# A nanobody against the helical face of an MqsR family toxin

A protein surface that mixes greasy and charged side chains poses a problem of placement. A binder must cover the nonpolar groups without stranding polar ones away from water or forcing like charges together. The target here, a bacterial MqsR family toxin from a type II toxin-antitoxin system, presented such a surface, and the binder was a 115-residue nanobody.

Target sequence: MEKRKPHYGLDALKMLLLHESTRIVTRSGRLGAAMLGYFDDEAMVSRVIRLVPREFYKSMTTYGNSRIWQDVYRTKDGNVGIYVKLQKSLDGKGVIISFKPLDEEVV

Starting nanobody: QVQLVESGGALVQPGGSLRLSCAASGFTVSKSLMRWYRQAPGKEREWVAGMEGKFNYISYEDSVKGRFTISRDDARNTVYLQMNSLKPEDTAVYYCNVAKKKEYWGQGTQVTVSS

Computed backbone of the complex, before any changes:
């Protein structure tokens, strides 16, 4: 399922992501971030806290569980597009699910 | 030993103001991620405001933006929450929080906004 409205408050997610005790970064998130030159979680968080509401792209449910929503943002670092997927975990932590090069859409 | 002690909660009329304090010991507030949370009866604890010196970052939950201001006094190792234009919906126990190796919480201070 998809929707055009954020499921989570962006500033609330940012607050969770600011410290390792309330943050989860997935392995795929770290691998994607490394391709972009973001080599540790602090670098990724420093970019994520600069996201703005108009960069919101969509919210989507996970495959196989329609009760878990993930918010997708599309942003840039210079000319390089970044796809950022965020959620909240069941125990209330902020999660960076994806942080990877945005696949360019055909112009 | 990390300790947080909130104070300043009171009964106030709608439209009133309060300043909450969070006196910290066992760590330095200016080098920490400091957050305020609140919990109304029968509701989950919710984030209100936070400040972080490493990222030079201050942010607020949408419902309190423009009414609440987080600040700190480094000499007193204390964090404040200035709450203006208070509404009945702001009635809650307010908690101070710090993230170190784990989260630490104060015991809370009651804010009641009522006629």
């Amino acid at each position: 399922m998809e929707k055009r409205k954020p499921h989570y408050g962006l500033d609330a997610l940012k607050m969770l992501l600011l410290h390792e005790s309330t943050r989860i970064v997935t392995r795929s998130g770290r691998l994607g971030a490394a391709m972009l030159g973001y080599f540790d979680d602090e670098a990724m968080v420093s970019r994520v806290i600069r996201l703005v509401p108009r960069e919101f792209y969509k919210s989507m449910t996970t495959y196989g569980n329609s009760r878990i929503w993930q918010d997708v943002y599309r942003t840039k670092d210079g000319n390089v597009g970044i796809y950022v997927k965020l959620q909240k975990s069941l125990d209330g932590k902020g999660v960076i699910i994806s942080f990877k090069p945005l696949d360019e859409e055909v112009v | 030993q990390v300790q947080l002690v909130e104070s300043g909660g009171a009964l106030v009329q709608p439209g009133g103001s309060l300043r909450l304090s969070c006196a910290a010991s066992g760590f330095t507030v200016s080098k920490s991620l400091m957050r305020w949370y609140r919990q109304a009866p029968g509701k989950e604890r919710e984030w209100v405001a936070g400040m972080e010196g490493k990222f030079n970052y201050i942010s607020y939950e949408d419902s309190v933006k423009g009414r609440f201001t987080i600040s700190r006094d480094d000499a007193r190792n204390t964090v404040y929450l200035q709450m203006n234009s208070l509404k009945p919906e702001d009635t809650a126990v307010y908690y101070c929080n710090v993230a170190k190796k784990k989260e630490y919480w104060g015991q809370g201070t009651q804010v009641t906004v009522s006629s």

Residues are numbered sequentially along each chain, not by an antibody convention. All structures and changes in binding described here were computed, and none was measured. Each trial altered the parent, the highest-ranking design up to that point.

On the target, one helical stretch carried Asp11, Ala12, Lys14, Met15 and Leu18, and another carried Glu42, Val45, Ser46 and Ile49. His19, Ser21 and Thr22 lay in an adjoining loop.

## The helical face and its margins

Trial 1 combined Phe55→Gln in CDR2 with Lys100→Thr in CDR3. Phe55 had rested against the target's Leu18, Ser46 and Ile49, while the backbone of Lys100 hydrogen-bonded to target His19. The variant ranked about level with the parent and was not kept. Gln55 only grazed Leu18 and Ile49, and the salt bridge from binder Lys54 to target Glu42 disappeared. Thr100 preserved the backbone bond, which needs no particular side chain. The contacts did not explain why the losses cost so little.

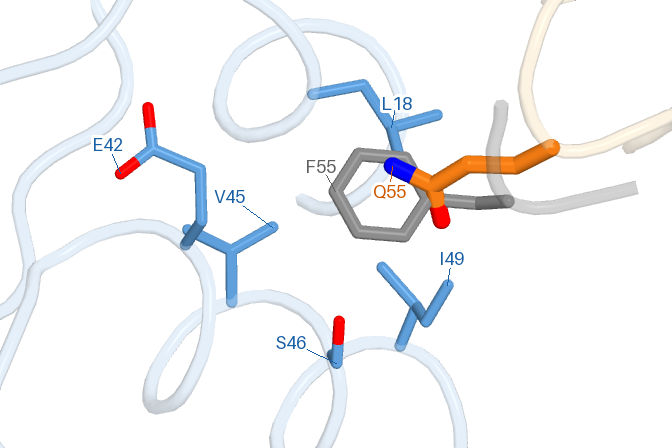
Phe55→Gln near target Leu18, Glu42, Val45, Ser46 and Ile49, with the old side chain in gray, the new one in orange and target residues in blue. Each close-up shows one of several predicted models, with close polar atoms joined by dashes; a bond that most other predictions lack is treated as absent in the text.

In trial 2, Tyr57→Ser replaced a CDR2 ring that lay across the target's Lys14, Met15, Leu18 and Ile49. This design underperformed in silico, and its position on the target could not be predicted reliably. Serine was probably too short to cover a surface spanning both helices.

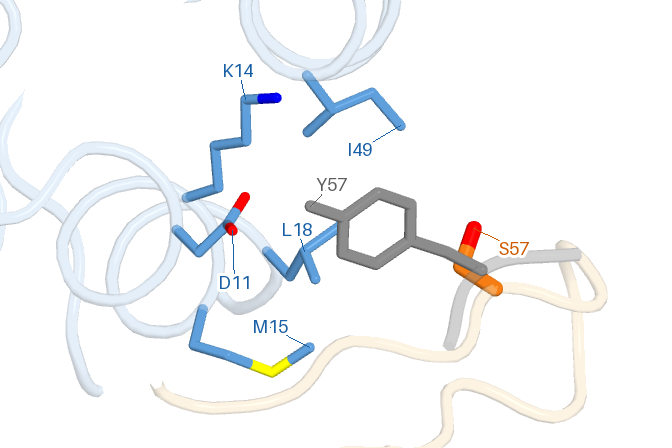
Tyr57→Ser, superimposed on the parent's pose, with target Asp11, Lys14, Met15, Leu18 and Ile49.

Trial 3 tested Gly50→Met at a CDR2 position that had only brushed target Met15. It ranked worse, with no dependable model of the complex. The space beside Met15 may have been too small for a long side chain.

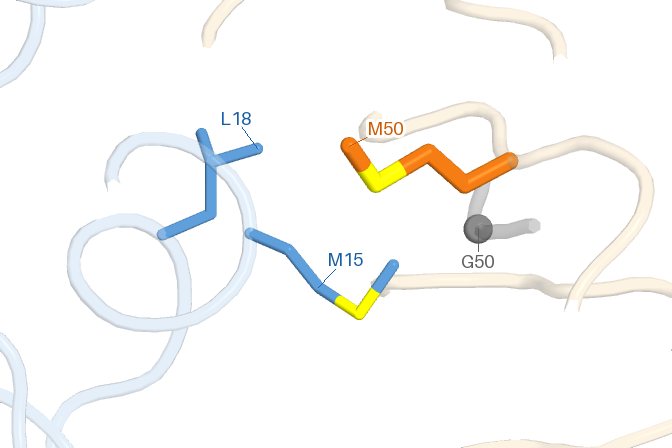
Gly50→Met beside target Met15 and Leu18.

Trial 4 made the CDR1 substitution Leu33→Met, where the leucine had leaned on target Leu18. The variant fell below the parent in silico, and its binding mode was uncertain. Methionine is also nonpolar, so its greater length and flexibility were the more likely difficulty.

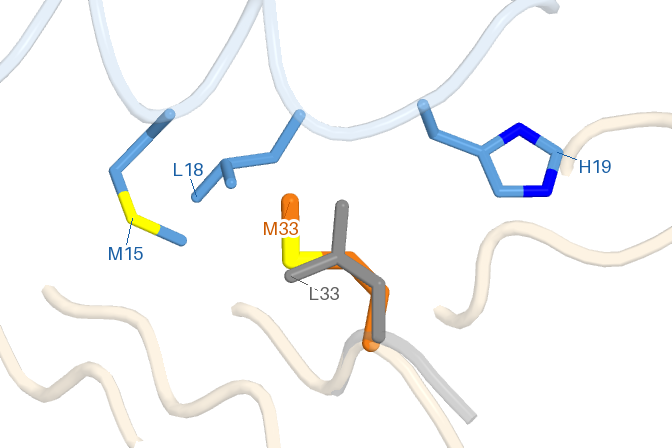
Leu33→Met with target Met15, Leu18 and His19.

Trial 5 altered the same contact with Leu18 through Leu33→Phe. It too ranked worse and gave no trustworthy placement. Together, these two trials suggested a position with little room for extra length or bulk.

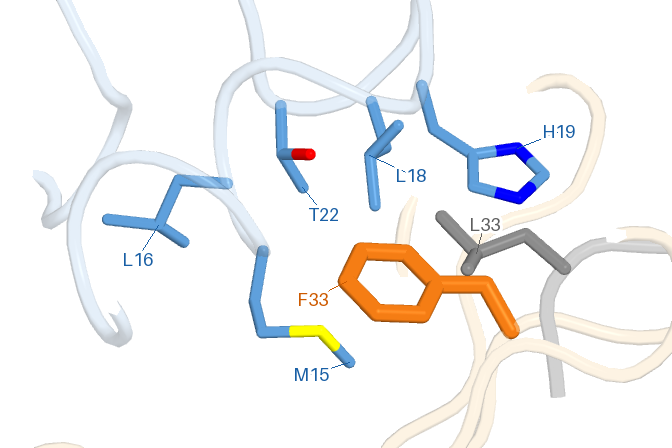
Leu33→Phe among target Met15, Leu16, Leu18, His19 and Thr22.

Trial 6 introduced Tyr57→Asp, again replacing the ring over target Lys14, Met15, Leu18 and Ile49. The design underperformed in silico and could not be placed with confidence. Aspartate might in principle pair with Lys14, but it probably left the nonpolar surface uncovered, as serine had, while adding negative charge near target Asp11.

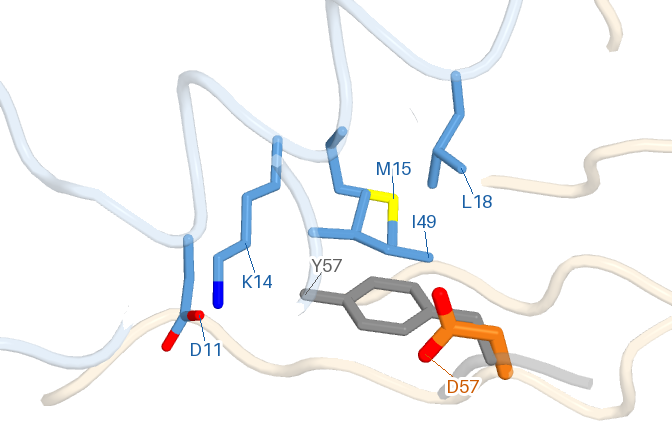
Tyr57→Asp, overlaid on the parent's pose, with target Asp11, Lys14, Met15, Leu18 and Ile49.

## The target loop and its neighbors

Trial 7 paired Lys54→His with Glu103→Leu. Lys54 had formed the salt bridge to target Glu42, and Glu103 in CDR3 had touched target Thr22. The ranking was essentially unchanged, so the parent stayed. His54 found no stable partner, while Leu103 still met Thr22. Elsewhere, binder Glu52 reached Leu18 and Tyr57 gained a hydrogen bond to Asp11, but binder Arg35 lost its bond to the backbone of Met15. These gains and losses may have offset one another.

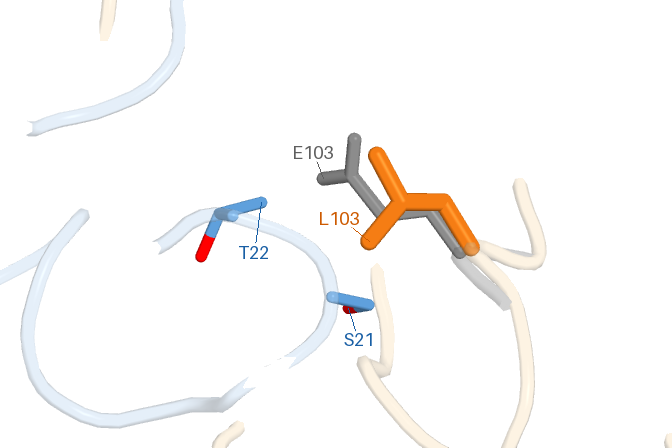
Glu103→Leu next to target Ser21 and Thr22.

Trial 8 added a hydroxyl group to CDR3 through Ala99→Ser. The alanine had sat against target His19 and hydrogen-bonded to it through the backbone. The variant outperformed the parent in silico and replaced it. Ser99 kept both interactions and added a hydrogen bond to target Ser21, which binder Glu103 now also bonded. Serine apparently supplied a polar partner for the loop while remaining small enough to fit.

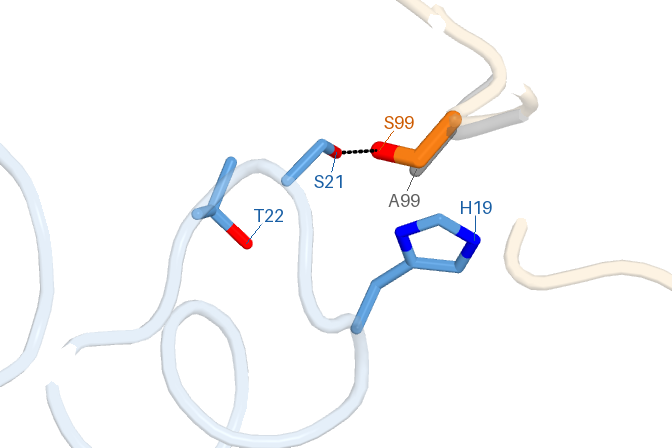
Ala99→Ser facing target His19, Ser21 and Thr22.

In trial 9, Arg35→Gln accompanied Ser99→Met. In the new parent, Arg35 of CDR1 hydrogen-bonded to the target's Met15 backbone and to Thr22, while Ser99 engaged His19 and Ser21. The pair ranked far worse, and no reliable complex emerged. Glutamine lacks arginine's reach, and methionine trades a hydroxyl for bulk. Either could have disrupted the polar network.

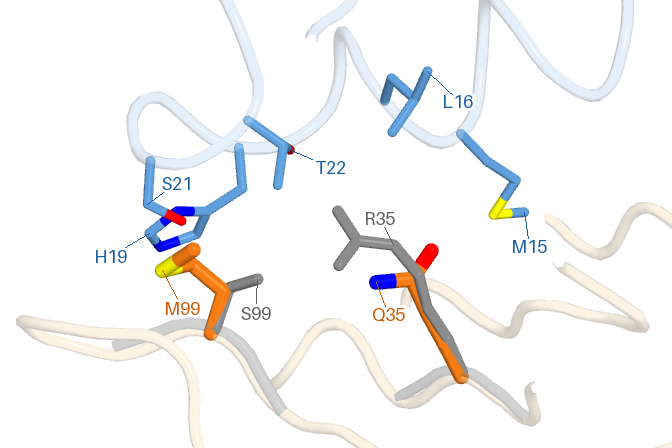
Arg35→Gln and Ser99→Met, superimposed on the parent's pose, with target Met15, Leu16, His19, Ser21 and Thr22.

Trial 10 changed the same partners of Met15 and the loop, using Arg35→Tyr and Ser99→Asp. This design also underperformed by a wide margin in silico, with an uncertain binding mode. A rigid ring could hardly mimic arginine's hydrogen-bond donors, and a carboxylate at 99 may have been costly to bury. Neither trial separated the effects of the two positions.

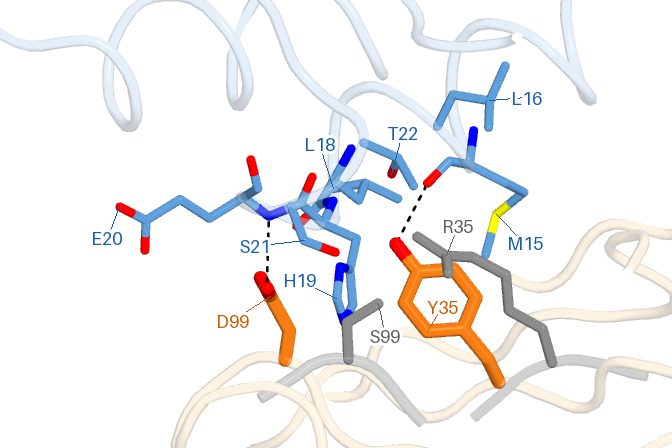
Arg35→Tyr and Ser99→Asp near target Met15, Leu18, His19, Glu20, Ser21 and Thr22.

## The flank around Asp11

Trial 11 removed a hydroxyl group with Tyr57→Phe. In this parent, the tyrosine contacted target Met15 and Leu18. The variant ranked worse. Phe57 nevertheless touched both residues, along with Lys14 and Ile49, so the contacts did not explain the decline. With the serine and aspartate results, this suggested that ring and hydroxyl both mattered, perhaps because the ring's tip lay near water or Asp11.

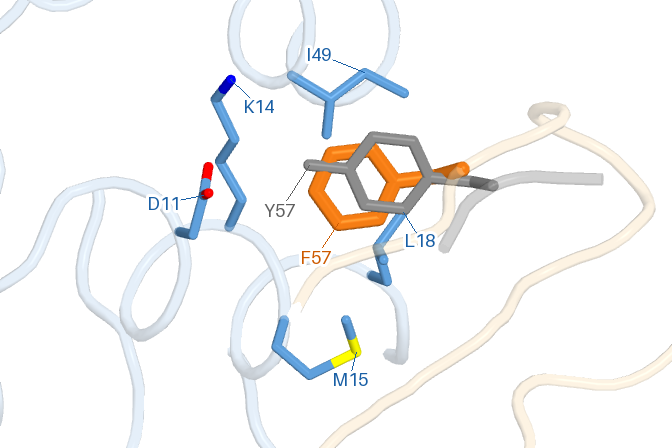
Tyr57→Phe with target Asp11, Lys14, Met15, Leu18 and Ile49.

Trial 12 made Ser59→Asp in CDR2, where the serine had touched and hydrogen-bonded to target Asp11. The design ranked far worse and had no dependable placement. The likely cause was the exchange of a hydrogen-bond donor for a carboxylate that repelled Asp11, which already lay near binder Asp62 in the starting design.

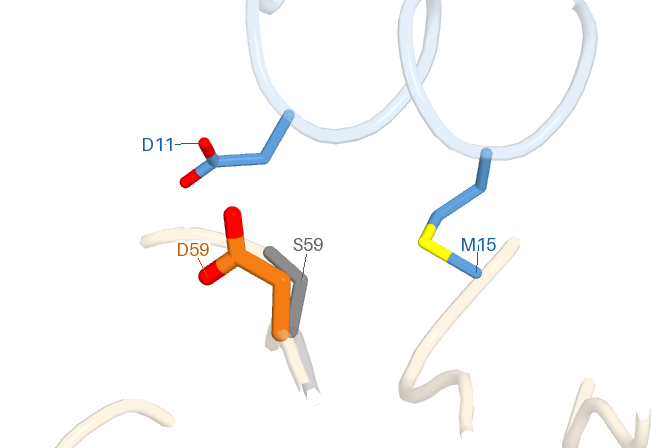
Ser59→Asp beside target Asp11 and Met15.

## The surface around Leu18

Trial 13 joined Leu33→Val with Phe55→Trp. Leu33 had contacted target Leu18, whereas Phe55 had no consistent contact in this parent. The combination outperformed in silico and became the parent. Val33 touched Leu18 and His19, and Trp55 covered Leu18, Val45 and Ile49. A shorter side chain may have suited the tight position while a larger ring reached across the helices, although neither substitution could be credited alone.

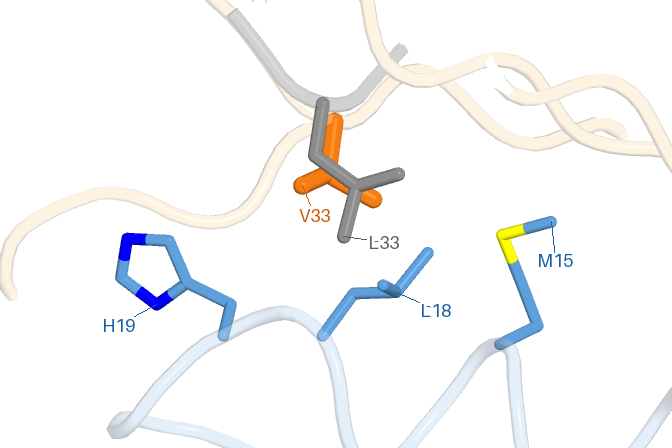
Leu33→Val near target Met15, Leu18 and His19.

Trial 14 applied Val33→Asn and Trp55→Phe to the residues that had just made those contacts. It ranked far worse, and the complex could not be modelled confidently. Asparagine put a polar amide beside Leu18, and phenylalanine offered less surface than tryptophan. Because earlier parents had accommodated Phe55, the asparagine was the stronger suspect, but it was not tested alone.

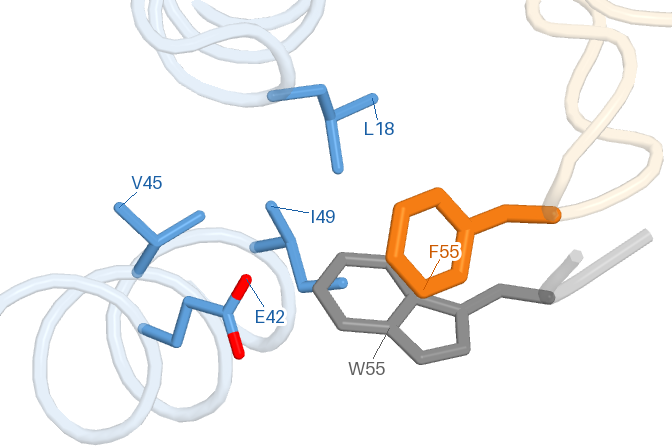
Trp55→Phe with target Leu18, Glu42, Val45 and Ile49.

Trial 15 combined Glu52→Ser in CDR2 with Lys101→Ser in CDR3. Glu52 had lain against target Leu18, and Lys101 had only skimmed target Ser21. The variant ranked far better and was carried forward. Ser52 made only slight contact with Leu18, Ser101 had no steady partner, and Val33 lost touch with His19. Trp55, however, gained a hydrogen bond to the Leu18 backbone and a contact with Glu42. Removing a carboxylate from beside a nonpolar residue may have let the tryptophan settle, though the substitution at 101 could also have contributed.

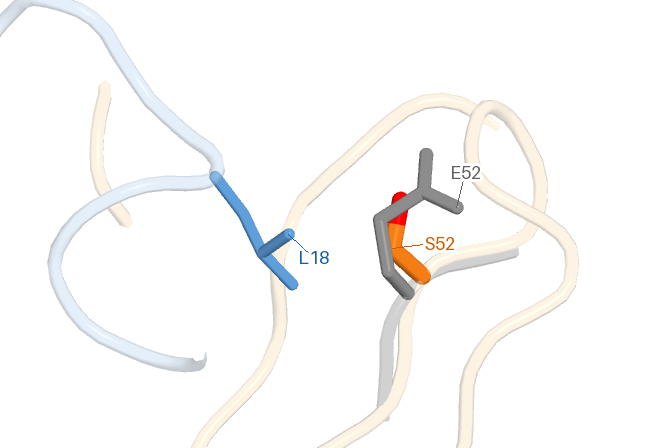
Glu52→Ser beside target Leu18.

Trial 16 tested Gly50→Pro, where glycine had made only glancing contact with target Met15. The ranking held about even, and the parent was retained. Pro50 nestled against Met15 and Val33 regained His19, but Tyr57 lost Ile49. Binder Lys65 also lost its salt bridge to Asp11, while Asp62 moved away from that like charge. Compact proline apparently fitted where methionine had not, without a net benefit.

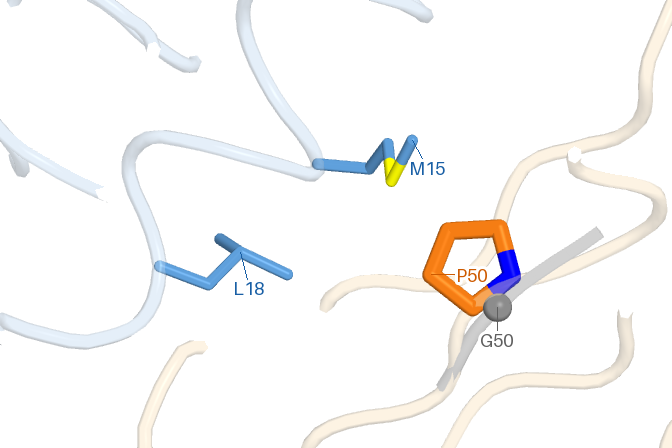
Gly50→Pro next to target Met15 and Leu18.

## The assembled interface

The best design came from trial 15 and carried Leu33→Val, Glu52→Ser, Phe55→Trp, Ala99→Ser and Lys101→Ser. It ranked far better than the starting nanobody, and its interface was predicted with confidence.

Final nanobody: QVQLVESGGALVQPGGSLRLSCAASGFTVSKSVMRWYRQAPGKEREWVAGMSGKWNYISYEDSVKGRFTISRDDARNTVYLQMNSLKPEDTAVYYCNVSKSKEYWGQGTQVTVSS

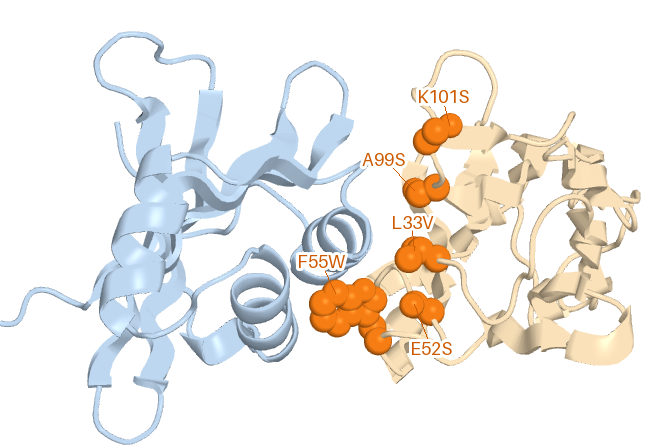
The final complex, with the target in pale blue, the binder in pale orange and side chains that differ from the start as orange spheres.

The predictions favored a binder built around the target's Met15, Leu18 and Ile49. Tyr57 spanned these residues and outranked every replacement tried. Trp55 extended the cover to Val45 and bonded to the Leu18 backbone, while the unaltered framework residue Trp47 covered Asp11, Ala12 and Met15. Beside these rings, the models preferred small residues: nonpolar valine at 33, glycine or proline at 50, and serine at 52, although the choices at 33, 52 and 55 arose only in pairs.

Toward the loop, the predictions favored keeping Arg35 to bond with the Met15 backbone and Thr22, and a small polar residue at 99 against His19. In the final model, Glu103 rather than Ser99 held the bond to Ser21. Salt bridges from Lys54 and Lys65 were present, but variants lacking one or the other ranked about the same as their parents. The features to avoid for predicted binding were long or bulky side chains at 33 and 50, loss of tyrosine at 57, joint replacement of Arg35 and Ser99, and a new negative charge facing Asp11.